# A nanobody against a mycobacterial YCII-related protein

The surface this nanobody covers is a helical stretch of mixed hydrophobic and charged side chains, together with a strand proline and neighbouring loops. It belongs to a YCII-related domain-containing protein from Mycobacterium.

Target sequence: MSTSAHQSALGVGHEVLYFVFSELAGQEPDAIFARLDDHLKFLSQLSSDGILVMGGPLETAEGANSGNGIYVVRAESLAAAEQIVARDPLHQSGIRIPRVNRWNRKKDWSTLPGPGERPWSS

Starting nanobody: QVQLVESGGGLVQAGGSLRLSCAASGYTGVFYWMGWYRQAPGKERELVAGIRRDGRTKYYADSVKGRFTISRDNAKNTVYLQMNSLKPEDTAVYYCAAIKDRSYRYMYWGQGTQVTVSS

Predicted structure:
Amino acid sequence: MSTSAHQSALGVGHEVLYFVFSELAGQEPDAIFARLDDHLKFLSQLSSDGILVMGGPLETAEGANSGNGIYVVRAESLAAAEQIVARDPLHQSGIRIPRVNRWNRKKDWSTLPGPGERPWSS
Amino acid sequence: QVQLVESGGGLVQAGGSLRLSCAASGYTGVFYWMGWYRQAPGKERELVAGIRRDGRTKYYADSVKGRFTISRDNAKNTVYLQMNSLKPEDTAVYYCAAIKDRSYRYMYWGQGTQVTVSS
């Protein structure tokens, strides 16, 4: 392994995280309540373990419960993230289906190259 | 603090009816969502029915559709489950649950009421 699992190929201004889009599998939005308490306990444990970075439910454009949610986790690889996410009770029950992507989170929006980093400095 | 208290359980013959009630105390607002779960011995707890604070957006498990009706009285912070055409497989402890708001931060649970349907 030549690169840390958390190091982005885009450089020091980025970090590798795993973005989870947890989408309702065709049921009514309130079907999530069948496993919601278990799901909240699962996420709380991930937070306590330093794995969960952020998350929450999504609303429709009208401000109603969409039945969908997002969350972001730390993991050693995409495969590891997928294994963590597979344990979510809402995914295990089939109420939601996850989509997991490696996310190169940009951390520094203010940094510009210094004068010596430009090719025209000569 | 928030407490949910179920009532109305008991023993009933198959084909009979029962009405469960769940009164909430320790919260002056209107719960975003209230629902009924049930758990039979050796089985996982399952959602039976749920209702949003509007009193109109309802959810039913397929196993109870057409037989059970959920309703709520927001002024009393109370949710009801009318159970008709009861079957022995409806035998379980029935639990009331509630969520304060759309943040879904915490689900409150009652202690449960036994429903037993004899054949």

All structures here are computed, and every verdict on binding comes from assessing their interfaces, not from measurement. Residues are numbered sequentially along each chain, not by an antibody scheme. Each round makes replacements in the template, meaning the best binder so far.

## Round 1: Asp54Asn and Met107Ile

The binder's Asp54, in CDR2, has no lasting target contact, while Met107, in CDR3, rests against target Leu36 and Asp37. Would Asp54Asn with Met107Ile tighten or loosen the grip on the target?

Prediction: Neither, likely, so the template stays. Asn54 makes no lasting contact either, and Ile107 touches the same two residues, suggesting that either hydrophobic side chain serves. Binder Trp109 loses its hydrogen bond to target Asp37 without evident net cost.

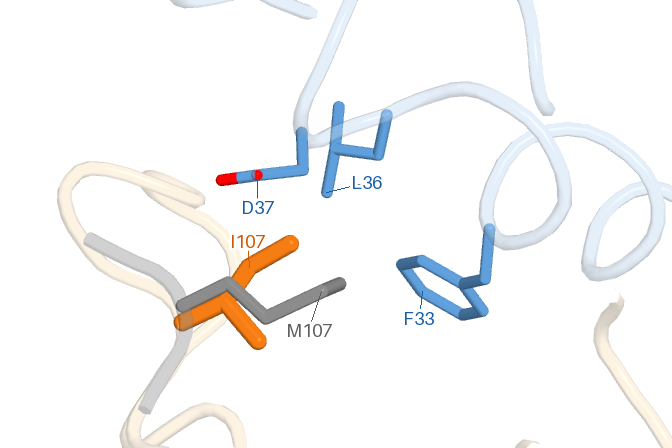
Met107Ile beside target Phe33, Leu36 and Asp37, with the old side chain gray, the new one orange and target residues blue. Each close-up shows one of several predicted models, with close polar atoms joined by dashes; only those that persist from model to model count as bonds in the text.

## Round 2: Arg52Lys

The binder's Arg52, in CDR2, forms a salt bridge with target Asp30. True or false: the Arg52Lys variant binds less tightly than the template does.

Prediction: True, it is expected to bind far less tightly, and it is set aside. No reliable bound arrangement emerges. Lysine keeps the positive charge, so arginine's reach or its flat group of hydrogen-bond donors probably matters.

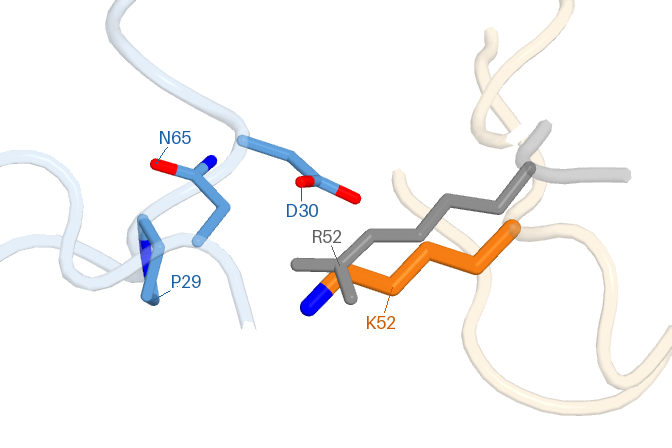
Arg52Lys near target Pro29, Asp30 and Asn65.

## Round 3: Tyr104Phe

In CDR3, binder Tyr104 lies against target Phe33, Leu36 and Pro57 and hydrogen-bonds to Asn65. What is Tyr104Phe likely to do to binding?

Prediction: Likely diminish it greatly, so Tyr104 stays. The variant cannot be placed on the target with confidence. Only the hydroxyl is removed, which points to the value of a polar tip reaching target Asn65.

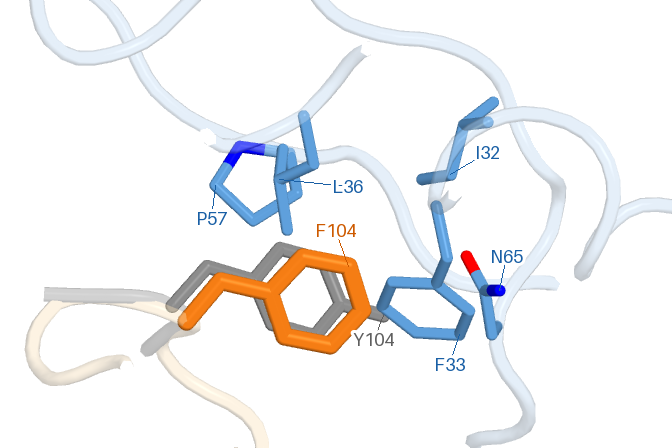
Tyr104Phe, overlaid on the template's pose, among target Phe33, Leu36, Pro57 and Asn65.

## Round 4: Tyr59Val

The binder's Tyr59, in CDR2, covers target Asp30 and Ala31. Does Tyr59Val weaken or strengthen the association with the target?

Prediction: It weakens the modelled association sharply and is dropped. The complex is too uncertain to show contacts, but valine, short and branched near the backbone, may fail to reach the target helix.

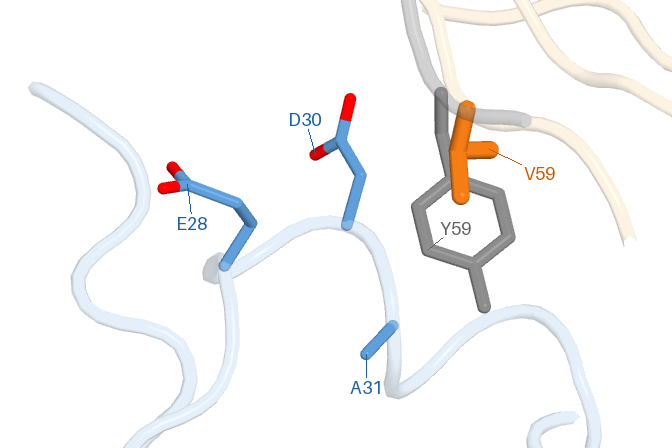
Tyr59Val near target Glu28, Asp30 and Ala31.

## Round 5: Ile99Thr

The binder's Ile99, in CDR3, presses against target Phe33. True or false: relative to the template, Ile99Thr would favor binding.

Prediction: False; it is predicted to disfavor binding strongly, and Ile99 stays. No dependable placement results. Threonine is smaller and brings a hydroxyl to a hydrophobic contact, probably making it a poor partner for the aromatic ring.

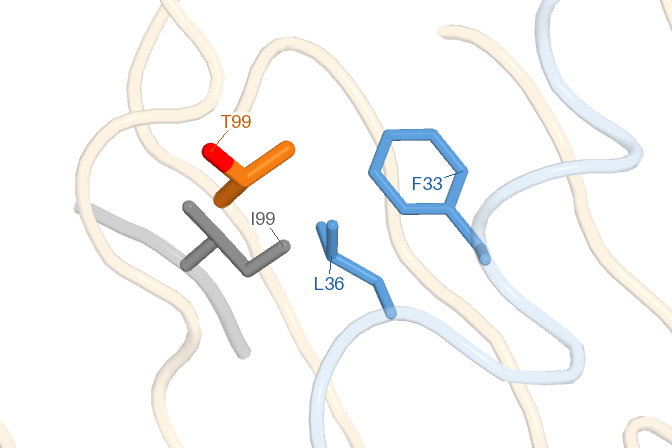
Ile99Thr beside target Phe33 and Leu36.

## Round 6: Ile99Ala

Alanine is a small, nonpolar replacement for the same binder isoleucine that meets target Phe33. Does Ile99Ala make this nanobody a weaker binder?

Prediction: Yes, far weaker as computed, and the template is unchanged. Again the binding arrangement is uncertain. Together with the threonine result, this suggests that the position needs hydrophobic bulk, and that merely being nonpolar is not enough.

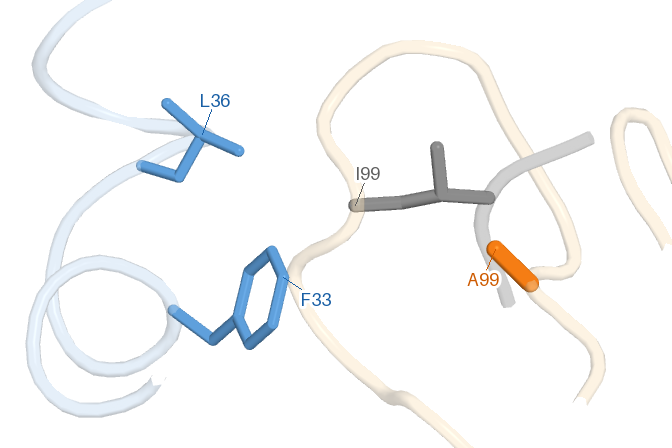
Ile99Ala beside target Phe33 and Leu36.

## Round 7: Tyr59Arg

A long, positively charged side chain replaces the binder tyrosine lying over target Asp30 and Ala31. Would Tyr59Arg tighten or loosen the grip?

Prediction: Neither, likely, and the template keeps tyrosine. Arg59 touches target Ala31 and forms a salt bridge with Glu28. Binder Arg52 and Tyr104 gain packing against target Asp30 and Ile32 respectively, but binder Arg45 approaches the like-charged target Lys41. These effects may cancel, and arginine apparently has the reach that valine lacks.

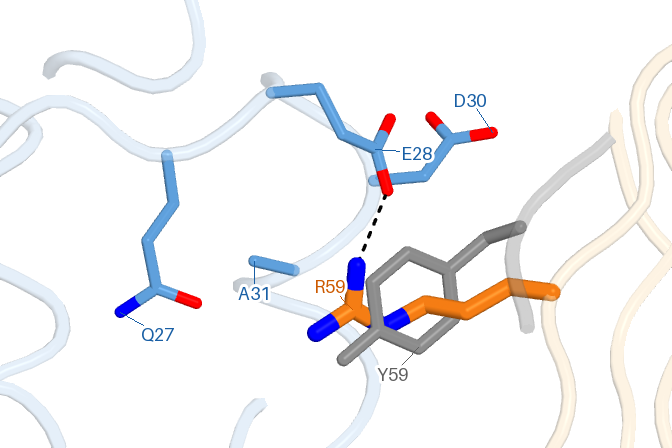
Tyr59Arg near target Gln27, Glu28, Asp30 and Ala31.

## Round 8: Trp33Val and Arg102Gln

Binder Trp33, in CDR1, contacts target Phe33. Binder Arg102, in CDR3, makes a salt bridge to target Glu59 and a hydrogen bond to the Gly63 backbone. True or false: the variant with Trp33Val and Arg102Gln binds less tightly than the template.

Prediction: True, its predicted binding is much weaker, and neither replacement is kept. No convincing complex forms. Losing the broad aromatic surface, the arginine's contacts or both could be responsible.

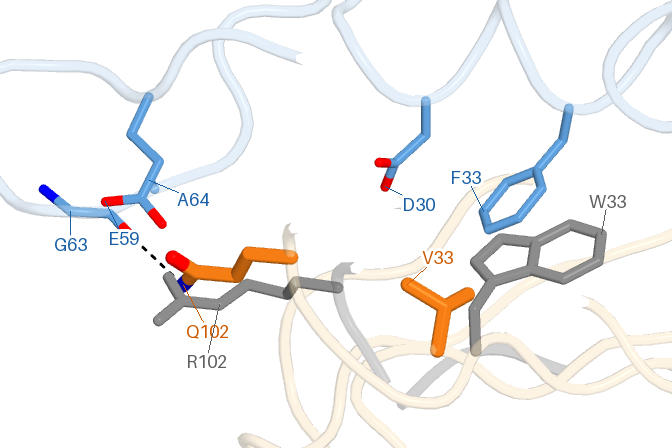
Trp33Val and Arg102Gln with target Asp30, Phe33, Glu59 and Gly63.

## Round 9: Tyr59Leu and Tyr104Gln

Binder Tyr59 covers target Asp30 and Ala31, while binder Tyr104 meets target Phe33, Leu36, Pro57 and Asn65. What are Tyr59Leu and Tyr104Gln together likely to do to binding?

Prediction: Likely enhance it, and both enter the template. Leu59 spans target Glu28, Asp30 and Ala31. Gln104 gives up target Leu36 but retains Phe33, Pro57 and the hydrogen bond to Asn65. Binder Arg52 and Arg102 add packing against target Asp30 and Gly63 respectively, while binder Leu47 leaves target Phe33 and binder Trp109 loses its bond to target Asp37.

Leucine seems long enough to cover the helix, and glutamine's amide plausibly stands in for the tyrosine hydroxyl. Neither replacement can be credited alone.

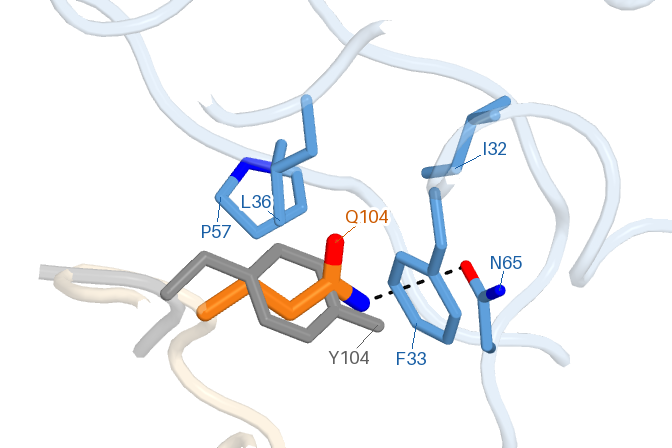
Tyr104Gln among target Phe33, Leu36, Pro57 and Asn65.

## Round 10: Gln104Asn

The binder's Gln104 touches target Phe33 and Pro57 and hydrogen-bonds to Asn65. Does Gln104Asn weaken or strengthen the association?

Prediction: It weakens the computed association severely, so Gln104 stays. There is no trustworthy complex to inspect. Asparagine carries the same amide on a chain one carbon shorter, perhaps too short to preserve both packing and hydrogen bond.

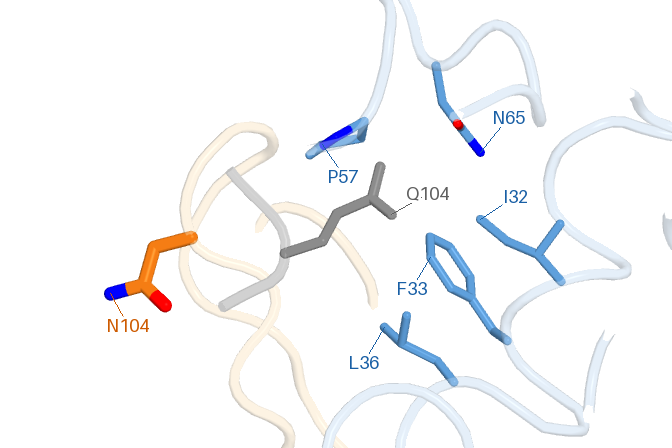
Gln104Asn, overlaid on the template's pose, with target Phe33, Pro57 and Asn65.

## Round 11: Arg52Tyr and Gln104Phe

Binder Arg52 pairs with target Asp30, and binder Gln104 bonds to target Asn65 while touching Phe33 and Pro57. True or false: relative to the template, Arg52Tyr with Gln104Phe would favor binding.

Prediction: False; the pair is expected to disfavor binding heavily and is discarded. The binder finds no reliable position. Tyrosine cannot supply the salt bridge, nor phenylalanine the hydrogen bond, and either loss might suffice.

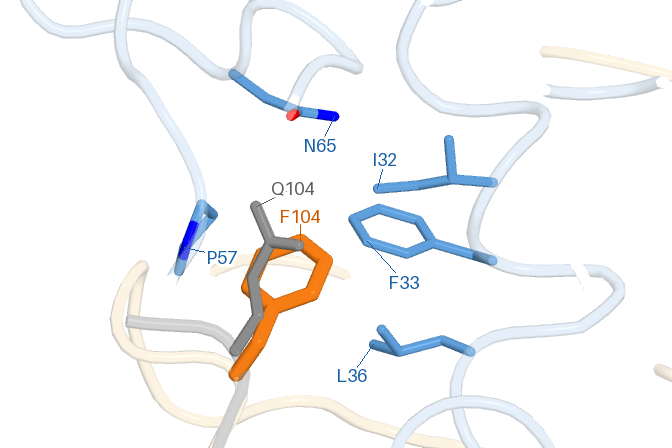
Gln104Phe, overlaid on the template's pose, with target Phe33, Pro57 and Asn65.

## Round 12: Arg52Tyr and Thr57Ser

In the binder's CDR2, Thr57 only grazes target Asp30, the salt-bridge partner of binder Arg52. Do Arg52Tyr and Thr57Ser make this a weaker binder?

Prediction: Yes, much weaker as modelled, and the template stands. The placement is again uncertain. Since Thr57 makes so little contact, losing arginine is the likelier cause, although this pairing does not isolate it.

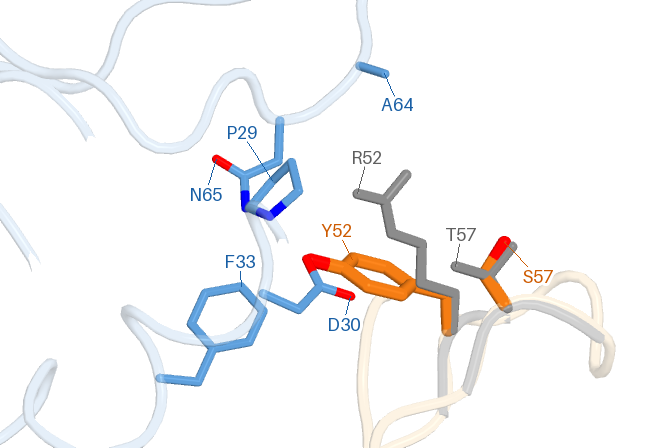
Arg52Tyr and Thr57Ser, overlaid on the template's pose, near target Pro29, Asp30 and Asn65.

## Round 13: Arg102Thr

The binder's Arg102 lies along target Glu59 and Gly63, with a salt bridge to the first and a hydrogen bond to the second's backbone. Would Arg102Thr tighten or loosen the grip?

Prediction: Tighten it, by a large computed margin, and Thr102 joins the template. It hydrogen-bonds to target Glu59 and nestles against Glu59 and Ala64. Binder Trp33 gains contact with target Asp30, and binder Trp109 regains its bond to target Asp37. A compact hydroxyl side chain may fit this loop better than flexible arginine, outweighing the lost salt bridge.

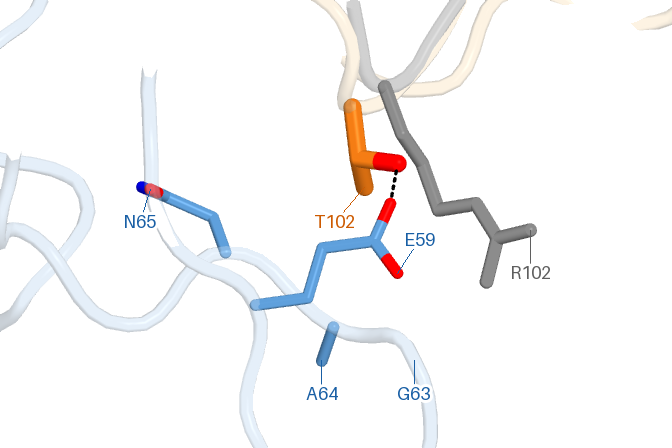
Arg102Thr beside target Glu59, Gly63, Ala64 and Asn65.

## Round 14: Ser103Lys

The binder's Ser103, in CDR3, just brushes target Pro57. True or false: the Ser103Lys variant binds less tightly than the template.

Prediction: False; predicted binding is roughly equal, and serine stays. Lysine makes similarly slight contact with target Pro57, so its added length and charge probably lie outside the interface.

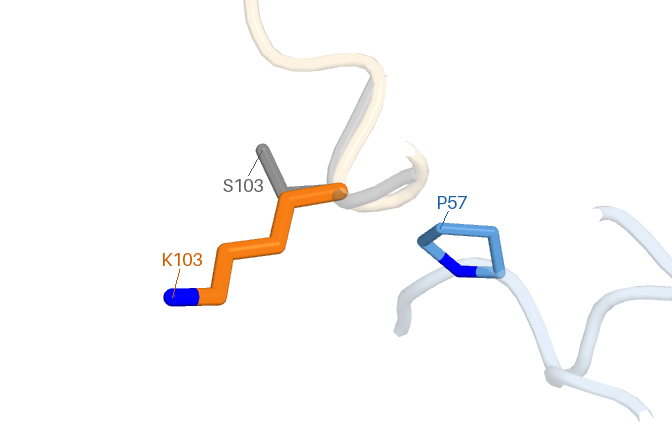
Ser103Lys near target Pro57.

## Round 15: Ile99Thr

In the present template, binder Ile99 contacts both Phe33 and Leu36 of the target. What is Ile99Thr likely to do to binding in this setting?

Prediction: Likely diminish it greatly, so isoleucine is retained. Thr99 still touches target Phe33 but loses Leu36. Binder Arg52 loses a hydrogen bond to the target's Asn65 backbone, and binder Leu59 leaves target Glu28. New packing between binder Tyr37 and target Phe33, and a salt bridge from binder Arg45 to target Asp37, apparently cannot compensate. Isoleucine's bulk may help seat the whole interface.

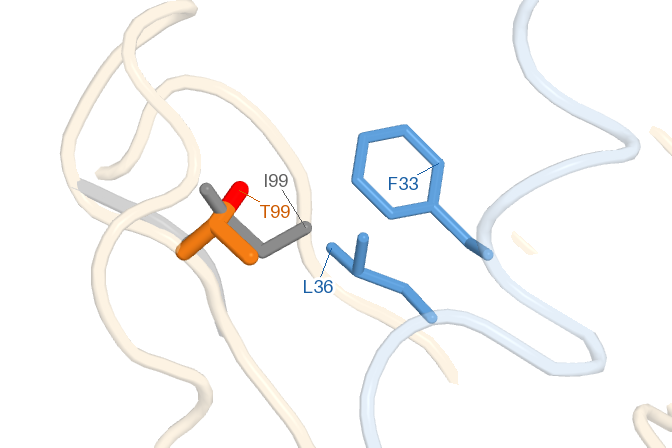
Ile99Thr next to target Phe33 and Leu36.

## Round 16: Gly55Met and Arg105Asp

Binder Gly55, in CDR2, has no persistent target contact, and binder Arg105, in CDR3, scarcely reaches target Leu40. Does Gly55Met with Arg105Asp weaken or strengthen the association?

Prediction: It strengthens the modelled association, and both replacements enter the template. Met55 makes no persistent contact, and Asp105 only skims target Leu40. Binder Glu44 loses its salt bridge to target Arg35, and binder Trp109 its hydrogen bond to target Asp37. The contacts do not explain the gain or show which replacement supplies it.

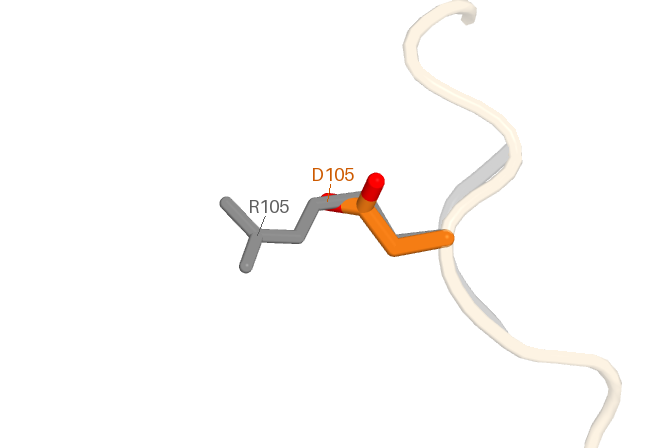
Arg105Asp, with no target residue close enough to be drawn.

## Round 17: Arg52Asn and Gln104Thr

Binder Arg52 forms a salt bridge with target Asp30 and bonds to the Asn65 backbone. Binder Gln104 also bonds to target Asn65 and touches Phe33, Leu36 and Pro57. True or false: relative to the template, Arg52Asn with Gln104Thr would favor binding.

Prediction: False; the pair is predicted to disfavor binding and is not kept. Asn52 hydrogen-bonds to target Asp30, and Thr104 touches target Phe33 and Leu36. Binder Tyr32 and Thr102 gain contact with target Phe33 and Asn65 respectively. These contacts may preserve the complex without making up for the lost salt bridge, Pro57 contact and bonds to Asn65. Each replacement's share is unknown.

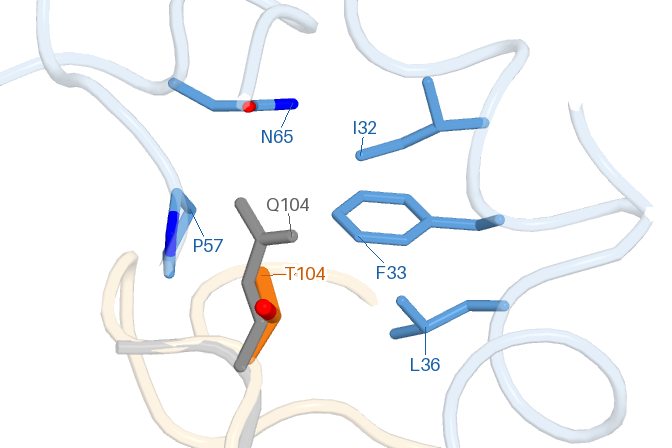
Gln104Thr among target Phe33, Leu36, Pro57 and Asn65.

## What this target wants from a binder

The best design is the template from round 16, carrying Gly55Met, Tyr59Leu, Arg102Thr, Tyr104Gln and Arg105Asp. Its predicted binding is far better than that of the starting nanobody.

Final sequence: QVQLVESGGGLVQAGGSLRLSCAASGYTGVFYWMGWYRQAPGKERELVAGIRRDMRTKLYADSVKGRFTISRDNAKNTVYLQMNSLKPEDTAVYYCAAIKDTSQDYMYWGQGTQVTVSS

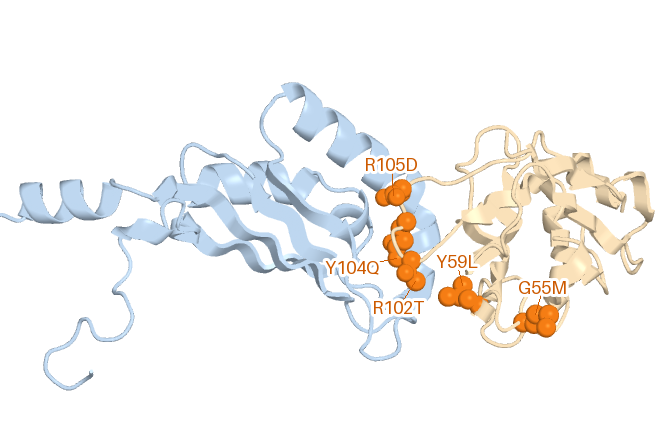
The whole final complex, with the target pale blue, the binder pale orange and side chains that differ from the start as orange spheres.

The predictions favor a hydrophobic enclosure for target Phe33, built from binder Trp33, Ile99 and the stem of Gln104, with binder Tyr37 bonding to its backbone. Binder Leu47, Met107 and Trp109 extend the cover over target Ala34, Leu36 and Asp37 respectively.

Around this core, they favor arginine at binder position 52 for target Asp30, and a long side chain with a polar tip at 104 for target Asn65, whose backbone binder Tyr32 and Arg52 also hold. Binder position 102 does best with compact threonine facing target Glu59, and position 59 needs the reach of leucine, tyrosine or arginine. The binder's Met55 and Asp105 are supported only as a pair.

The predictions argue against smaller residues at binder position 99, valine at 59, lysine or probably tyrosine at 52, and phenylalanine or asparagine at 104. On this surface, reach and the placement of polar groups appear to matter more than chemical resemblance to the residue being replaced.